# Editing an antibody against Sfri_0694

The starting design is an antibody Fv that sits against Sfri_0694, a UPF0250 protein from Shewanella frigidimarina. Its heavy-chain CDR-H2 loop rests on a helix, while CDR-H3 and the light chain cover strands and an adjoining loop.

Target sequence: MLNTTFDQVMEFPNSCPFKVIGDADDTLADRVVAVAQQLAPGDYVPSVKASSKGSYYSVTIRITVTSKEHIEKAYIDLAAIEGVKRVL

Starting design: VH: EVQLVESGGGLVQPGRSLRLSCAASGFTFSDYYMNWVRQAPGKGLEWVSGINRIGVVTSYADSVQGRFTISRDNGKNSLYLQMNSLRAEDTALYFCAKEYGDDDYFNPGLVWGQGTMVTVSS VL: QSELTQPRSVSGSPGQSVTISCTGSSSLFKNSFEVHWYQQHPGKAPKLLISGNDDRPSGVPDRFSGSKSGNTASLTISGLQAEDEADYYCQSYDSKIKGFVFGTGTDVTVL

Predicted complex (target, then binder):
Amino acid sequence: MLNTTFDQVMEFPNSCPFKVIGDADDTLADRVVAVAQQLAPGDYVPSVKASSKGSYYSVTIRITVTSKEHIEKAYIDLAAIEGVKRVL
Amino acid sequence: EVQLVESGGGLVQPGRSLRLSCAASGFTFSDYYMNWVRQAPGKGLEWVSGINRIGVVTSYADSVQGRFTISRDNGKNSLYLQMNSLRAEDTALYFCAKEYGDDDYFNPGLVWGQGTMVTVSS
Amino acid sequence: QSELTQPRSVSGSPGQSVTISCTGSSSLFKNSFEVHWYQQHPGKAPKLLISGNDDRPSGVPDRFSGSKSGNTASLTISGLQAEDEADYYCQSYDSKIKGFVFGTGTDVTVL
Repeated sequence: MLNTTFDQVMEFPNSCPFKVIGDADDTLADRVVAVAQQLAPGDYVPSVKASSKGSYYSVTIRITVTSKEHIEKAYIDLAAIEGVKRVL
Repeated sequence: EVQLVESGGGLVQPGRSLRLSCAASGFTFSDYYMNWVRQAPGKGLEWVSGINRIGVVTSYADSVQGRFTISRDNGKNSLYLQMNSLRAEDTALYFCAKEYGDDDYFNPGLVWGQGTMVTVSS
Repeated sequence: QSELTQPRSVSGSPGQSVTISCTGSSSLFKNSFEVHWYQQHPGKAPKLLISGNDDRPSGVPDRFSGSKSGNTASLTISGLQAEDEADYYCQSYDSKIKGFVFGTGTDVTVL
């Protein structure tokens, strides 16, 4: 299902930020990079933030995507990482 | 100040369609997930649909899956809900809702508009 | 589907404390974040009252407090006032459906 905003404004290739939120786990960033490498091989420098109570991590990574389908696959694959609750 | 102004509600017959709109202001619209939540008269709150910041990922309650479509236009700071094949049980006040906080907020609540009334009746 | 169960109604006299429970399944909370609470006066939109189980947003009176233990979140109103008469909803997130889940709602009456 296509969204009007997506079709109207996005050109490819595009460097898209993804924010992967999951349970606090020091391996999360490496697992996110591993998925990003499968989606688009490249050099990744993820940033990690912890929630104020320490229960969750947010890993931000930019992935160069080449189509709407590529973006959709990125959301699916990142969300499938064990312990991930949202991909923003 | 965050403002969410819903429009497009009305009285329609079962099987017809309506399109709801929500005009957003007071925040950077493209930074936030947006949602629709409804409340039937005298009943509780029911989440209807959500959409990510760029409009690629959408989700729907089982009760509306296949009939409703959420969309957004970040250039117009607007959220939409296309409602097809309407049923009497879709009768409700429909709220536009912004996720609370900035994009680093892990555990967002919702900030609500005042709603637009949809009545589905013969 | 996912459910968060609240008592249908609670009541108290001015100055007393009332507590509203919000109970969900273990599977819901395993796939979820923390619980939020909303206050809704008749004819008005819901207003965020408690976020993150126990955090009180700016402008919310300190007589409102929240907690969560196991599969039950609780909202406590200490020193009940007439304006606290409203409906109250808890809310969580369900990562399986990528959407929000609301409690069944509680009507608070001030006697």

Numbering is sequential along each chain. Heavy-chain Y33 and E99 meet target R86, heavy-chain F106 lies among target I21, Y56 and their neighbors, and light-chain D54 pairs with target K53.

All structures and effects on binding here are computed, not measured. Each design is compared with the best so far, called the template.

## Heavy-chain N52T, V56K, D103Y and F106L

What happens when two loops change together? The predicted effect is strongly negative. In the template, heavy-chain N52 and V56 contact the target helix, and heavy-chain F106 covers the strands. The new design cannot be placed reliably, so contacts offer no explanation.

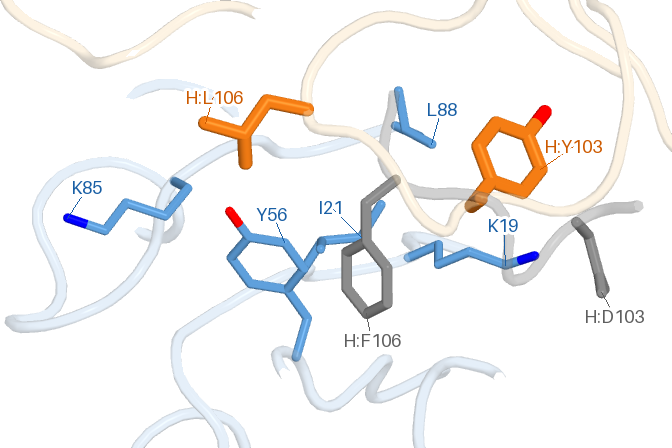
Heavy-chain F106L and D103Y (old gray, new orange) are overlaid near target K19, I21, Y56, K85 and L88 (blue). These views use one predicted model apiece and draw its polar contacts as dashes; some don't hold up in repeat predictions, and the text doesn't count them.

## Heavy-chain Y33D and V57G

How do two smaller residues fare? Their predicted effect is negative. Heavy-chain D33 forms a salt bridge with target R86 but gives up tyrosine's contact with target L88 and hydrogen bond to the V87 backbone. Glycine only grazes target Y75. The added charge pair apparently cannot repay the lost packing.

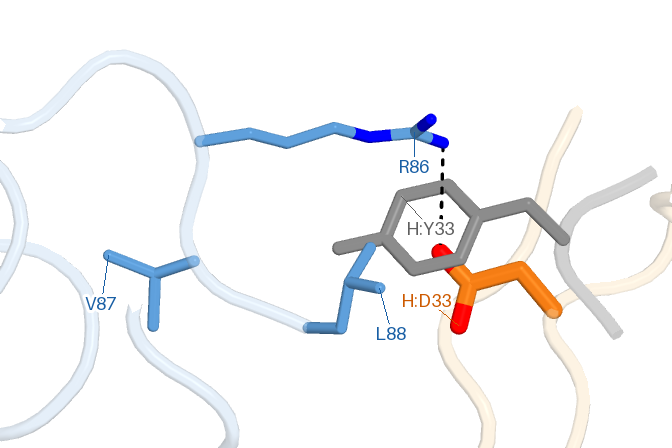
Heavy-chain Y33D is shown with target R86, V87 and L88.

## Heavy-chain V57M and F106I

What about exchanging hydrophobic side chains? The predicted effect is positive, and this becomes the template. The longer methionine reaches target E72 as well as Y75. Isoleucine covers less than phenylalanine but keeps target I21, S51, Y56 and S58, while heavy-chain I54 gains target M10 and I71. Broader CDR-H2 contact may explain the gain.

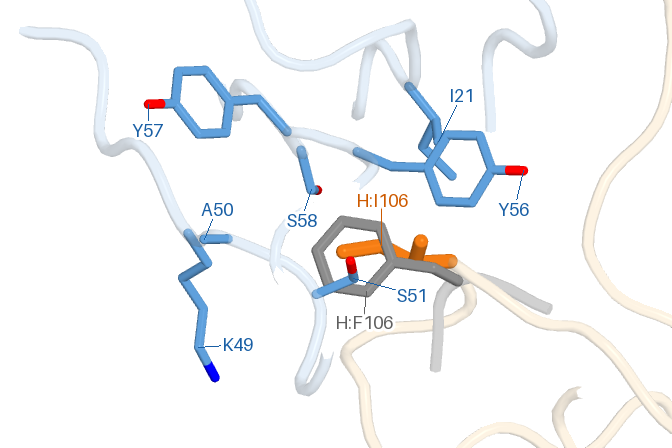
Heavy-chain F106I appears among target I21, S51, Y56 and S58.

## Heavy-chain G101Q and I106F

And if phenylalanine returns alongside a glutamine? The predicted effect is slightly positive, and both are carried forward. The ring recovers target A50 and Y57, whereas glutamine, like glycine before it, has no consistent partner. Fuller packing is a plausible cause, though neither replacement is tested alone.

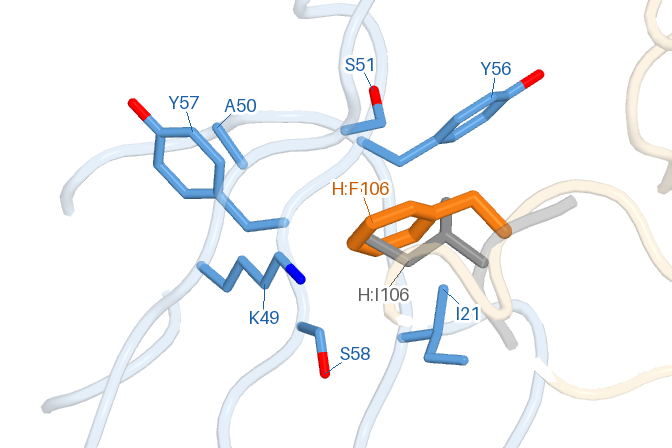
Heavy-chain I106F is drawn with target I21, A50, Y56 and Y57.

## Heavy-chain M57V, Y105D and N107L, light-chain I97L

What do these replacements do together? The predicted effect is positive, and all four enter the template. The antibody repositions, with heavy-chain V57 meeting target I76 and A79 instead of E72 and Y75. Heavy-chain position 105 trades packing against target K19 and L88 for a salt bridge to K53, and heavy-chain L107 settles against target Y56, which asparagine only brushed.

Light-chain position 97 still makes no lasting contact. An acid beside a lysine and a leucine beside a ring both make chemical sense, but the credit belongs to the set.

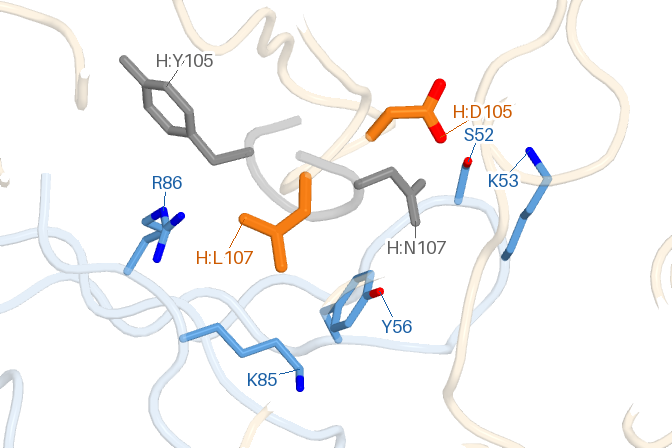
Heavy-chain Y105D and N107L are overlaid near target S52, K53 and Y56.

## Heavy-chain Y33A, V57F and Q101N, light-chain E34D

What follows when one ring goes and another arrives, with two polar residues shortened? A large negative effect is predicted. Alanine loses tyrosine's hold on target R86 through L88, phenylalanine exchanges target A79 for Y75, and asparagine loses a faint contact with target L88. Light-chain D34 moves from target K53 and S55 to Y56. The missing tyrosine is a likely contributor.

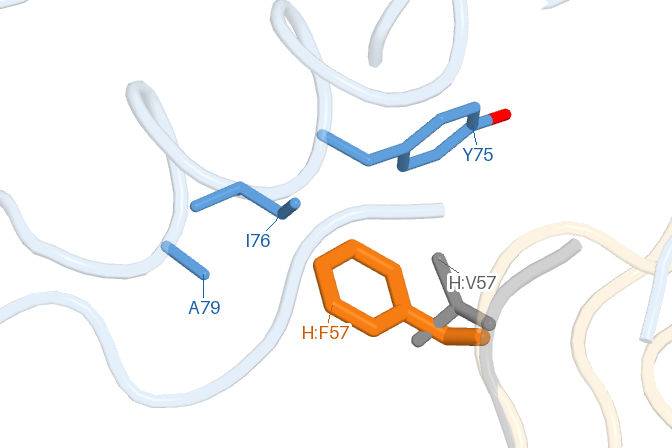
Heavy-chain V57F is overlaid beside target Y75, I76 and A79.

## Heavy-chain Y33A and I54F, light-chain E34D and K98R

How does that alanine do in different company? Here the predicted effect is negative. Heavy-chain F54 reaches a hydrophobic group of target M10, C16, I71 and Y75. However, the tyrosine contacts vanish again, as do light-chain hydrogen bonds to target S55 and V84. Those losses seem to outweigh the new packing.

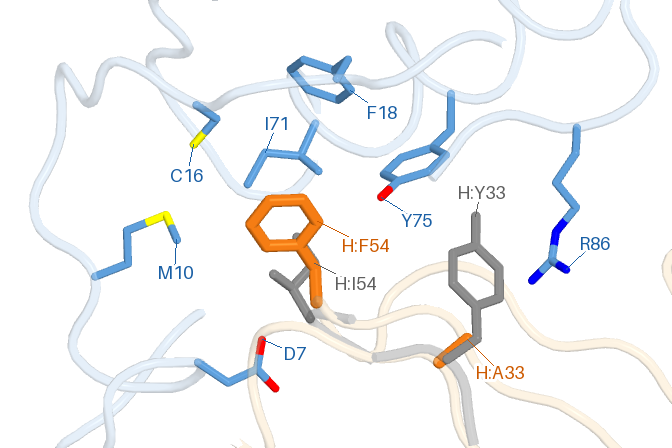
Heavy-chain I54F and Y33A are overlaid with target M10, C16, I71, Y75 and R86.

## Heavy-chain N52D and L107N

Does adding an acid and restoring an asparagine matter? The predicted effect is about neutral, and the template stays. Heavy-chain position 52 skims target Y75 either way, while heavy-chain N107 lets go of target Y56. New contacts elsewhere, including a hydrogen bond from heavy-chain S30 to target T4, may compensate.

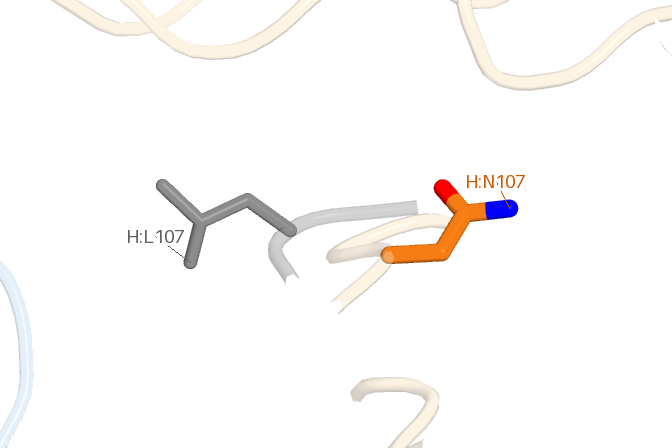
Heavy-chain L107N is overlaid on the new pose, with no target residue near enough to draw.

## Heavy-chain Q101G and L107N

What if both positions revert to their starting residues? The predicted effect is negative. Leucine's contact with target Y56 and glutamine's light touch on target L88 disappear. Since L107N is tolerated in the previous design, glutamine may matter, perhaps by leaving the loop less flexible than glycine does.

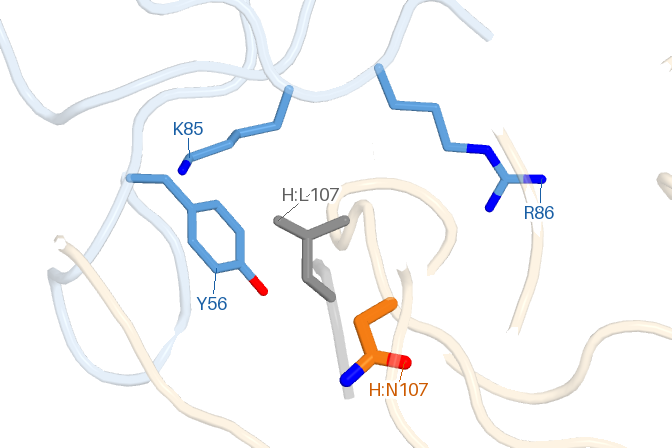
Heavy-chain L107N is shown with target Y56, K85 and R86.

## Heavy-chain D104A and light-chain Y93I

How are two nonpolar replacements received? The predicted effect is sharply negative. Alanine still bonds to the target's S52–K53 loop through its backbone. Isoleucine, lacking tyrosine's hydroxyl and ring, loses the hydrogen bond and most contact with target K85, which may be the greater cost.

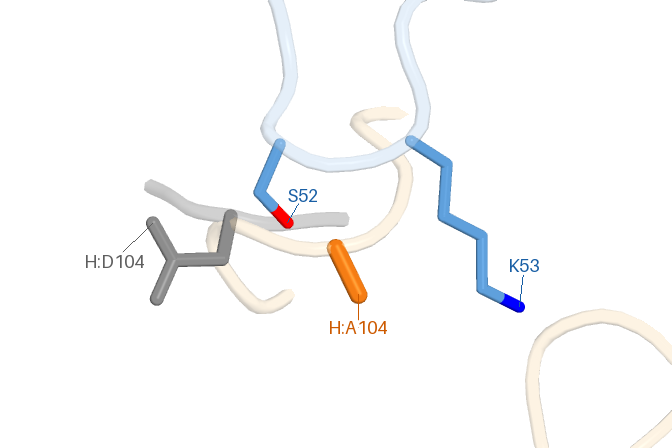
Heavy-chain D104A appears beside target S52 and K53.

## Light-chain K98Q and F100L

What comes of changing CDR-L3 alone? The prediction is a large negative effect. Glutamine bonds to the backbone of target K85 instead of V84, and leucine loses a marginal contact with target R86. The antibody also moves, bringing heavy-chain R53 near target K19, where the positive charges may repel.

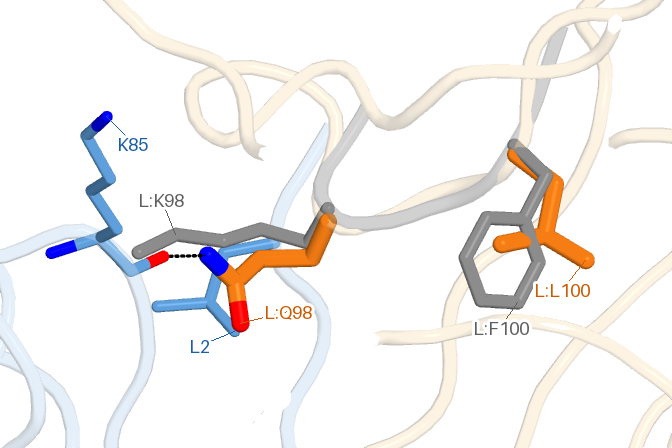
Light-chain K98Q and F100L are overlaid near target L2 and K85.

## Heavy-chain Q101T and F106T

What does threonine do at both sites? Its predicted effect is negative. Heavy-chain T101 has no regular partner, and heavy-chain T106 keeps only target Y56 from phenylalanine's broad patch. Threonine is probably too small and polar for this surface.

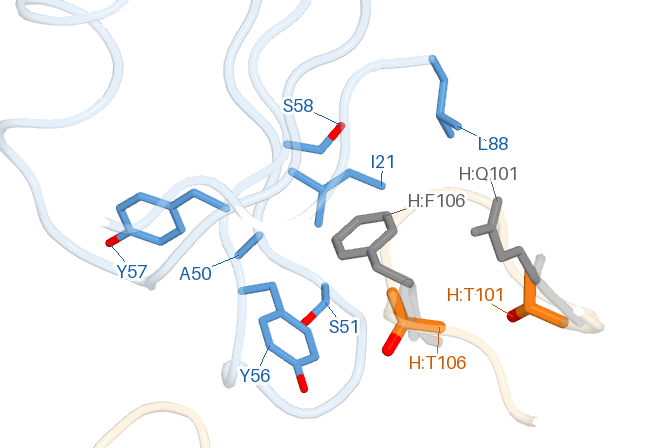
Heavy-chain F106T and Q101T are drawn with target I21, Y56, S58 and L88.

## Heavy-chain D104Y and light-chain D55Q

What if two acids become neutral? The predicted effect is negative. Tyrosine maintains backbone bonding to target S52 and leans against K53, but glutamine drops the light-chain D55 salt bridge to that lysine. This suggests the charge is useful there.

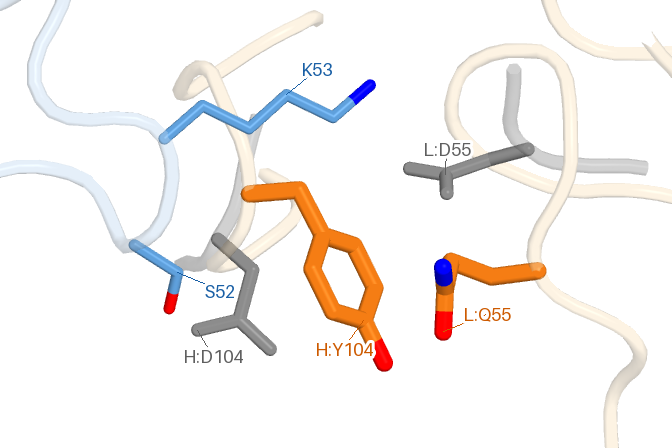
Heavy-chain D104Y and light-chain D55Q appear with target S52 and K53.

## Heavy-chain Q101Y and light-chain F100L

How does one chain gaining a ring and the other losing one play out? The predicted effect is negative. Tyrosine makes fuller contact with target L88, and leucine stays at the fringe of target R86. Heavy-chain D104 loses its backbone bonds to target S52, so the cost may be indirect.

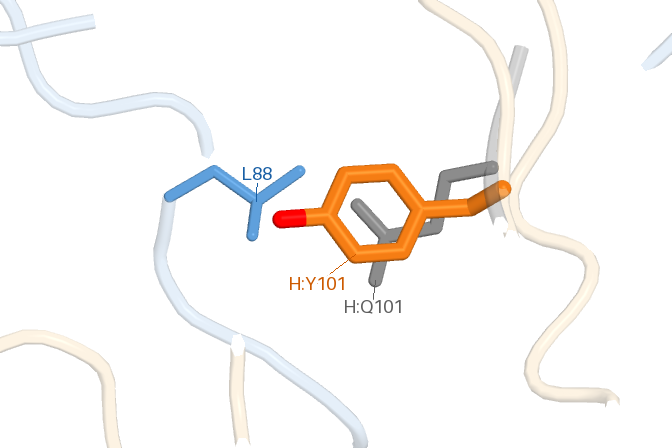
Heavy-chain Q101Y is shown beside target L88.

## Heavy-chain Y33S, light-chain E34D, K98Q and F100L

What does serine bring alongside these light-chain replacements? The combined predicted effect is strongly negative. Serine only grazes target R86 and L88 and loses the bond to V87. Light-chain D34 turns from target K53 and S55 to Y56, while light-chain Q98 and L100 disengage. Several anchors go at once, so none can be blamed alone.

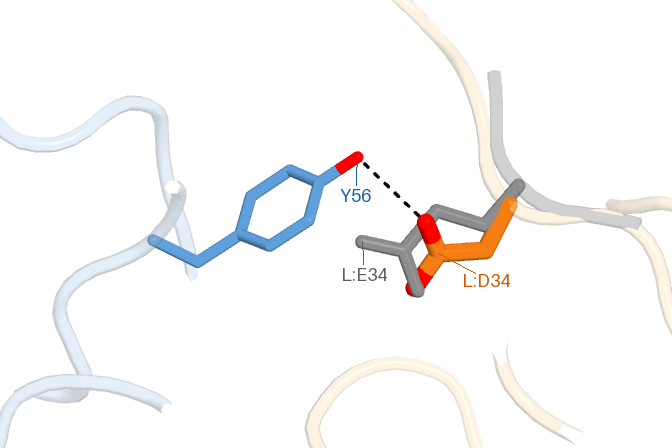
Light-chain E34D is overlaid near target Y56.

## The final design and what the target wants

The best design carries heavy-chain G101Q, Y105D and N107L with light-chain I97L. Relative to the start, the predicted effect is strongly positive, and the interface is modelled with confidence.

Final design: VH: EVQLVESGGGLVQPGRSLRLSCAASGFTFSDYYMNWVRQAPGKGLEWVSGINRIGVVTSYADSVQGRFTISRDNGKNSLYLQMNSLRAEDTALYFCAKEYQDDDDFLPGLVWGQGTMVTVSS VL: QSELTQPRSVSGSPGQSVTISCTGSSSLFKNSFEVHWYQQHPGKAPKLLISGNDDRPSGVPDRFSGSKSGNTASLTISGLQAEDEADYYCQSYDSKLKGFVFGTGTDVTVL

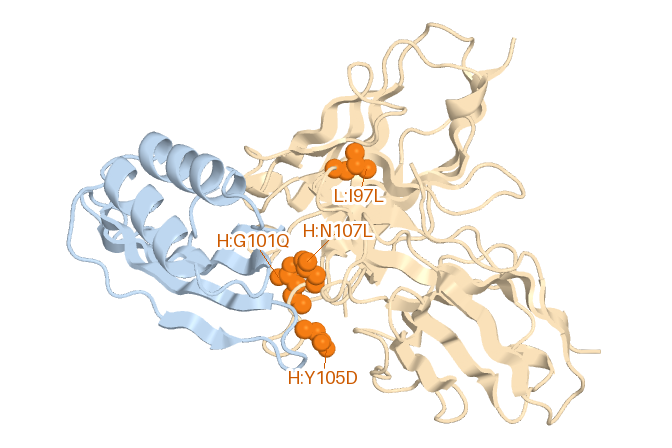
The final complex shows the target in pale blue, the antibody in pale orange and the changed side chains as orange spheres.

The predictions favor aromatic anchors on the strands: heavy-chain Y33 against target R86 through L88, heavy-chain F106 over target I21 and Y56 (where isoleucine is also tolerated), and light-chain Y93 at target K85. Hydrophobic heavy-chain I54, V56 and V57 suit the helix, as heavy-chain L107 suits target Y56.

They also favor acids facing the target's basic residues: heavy-chain E99 at target R86, heavy-chain D103 at target K19, and heavy-chain D105 with light-chain D54 and D55 around target K53.

Although replacements are only tested in groups, the predictions argue against small residues at heavy-chain 33 or 106, neutralizing light-chain D55, shortening light-chain E34, and disturbing light-chain Y93, K98 or F100.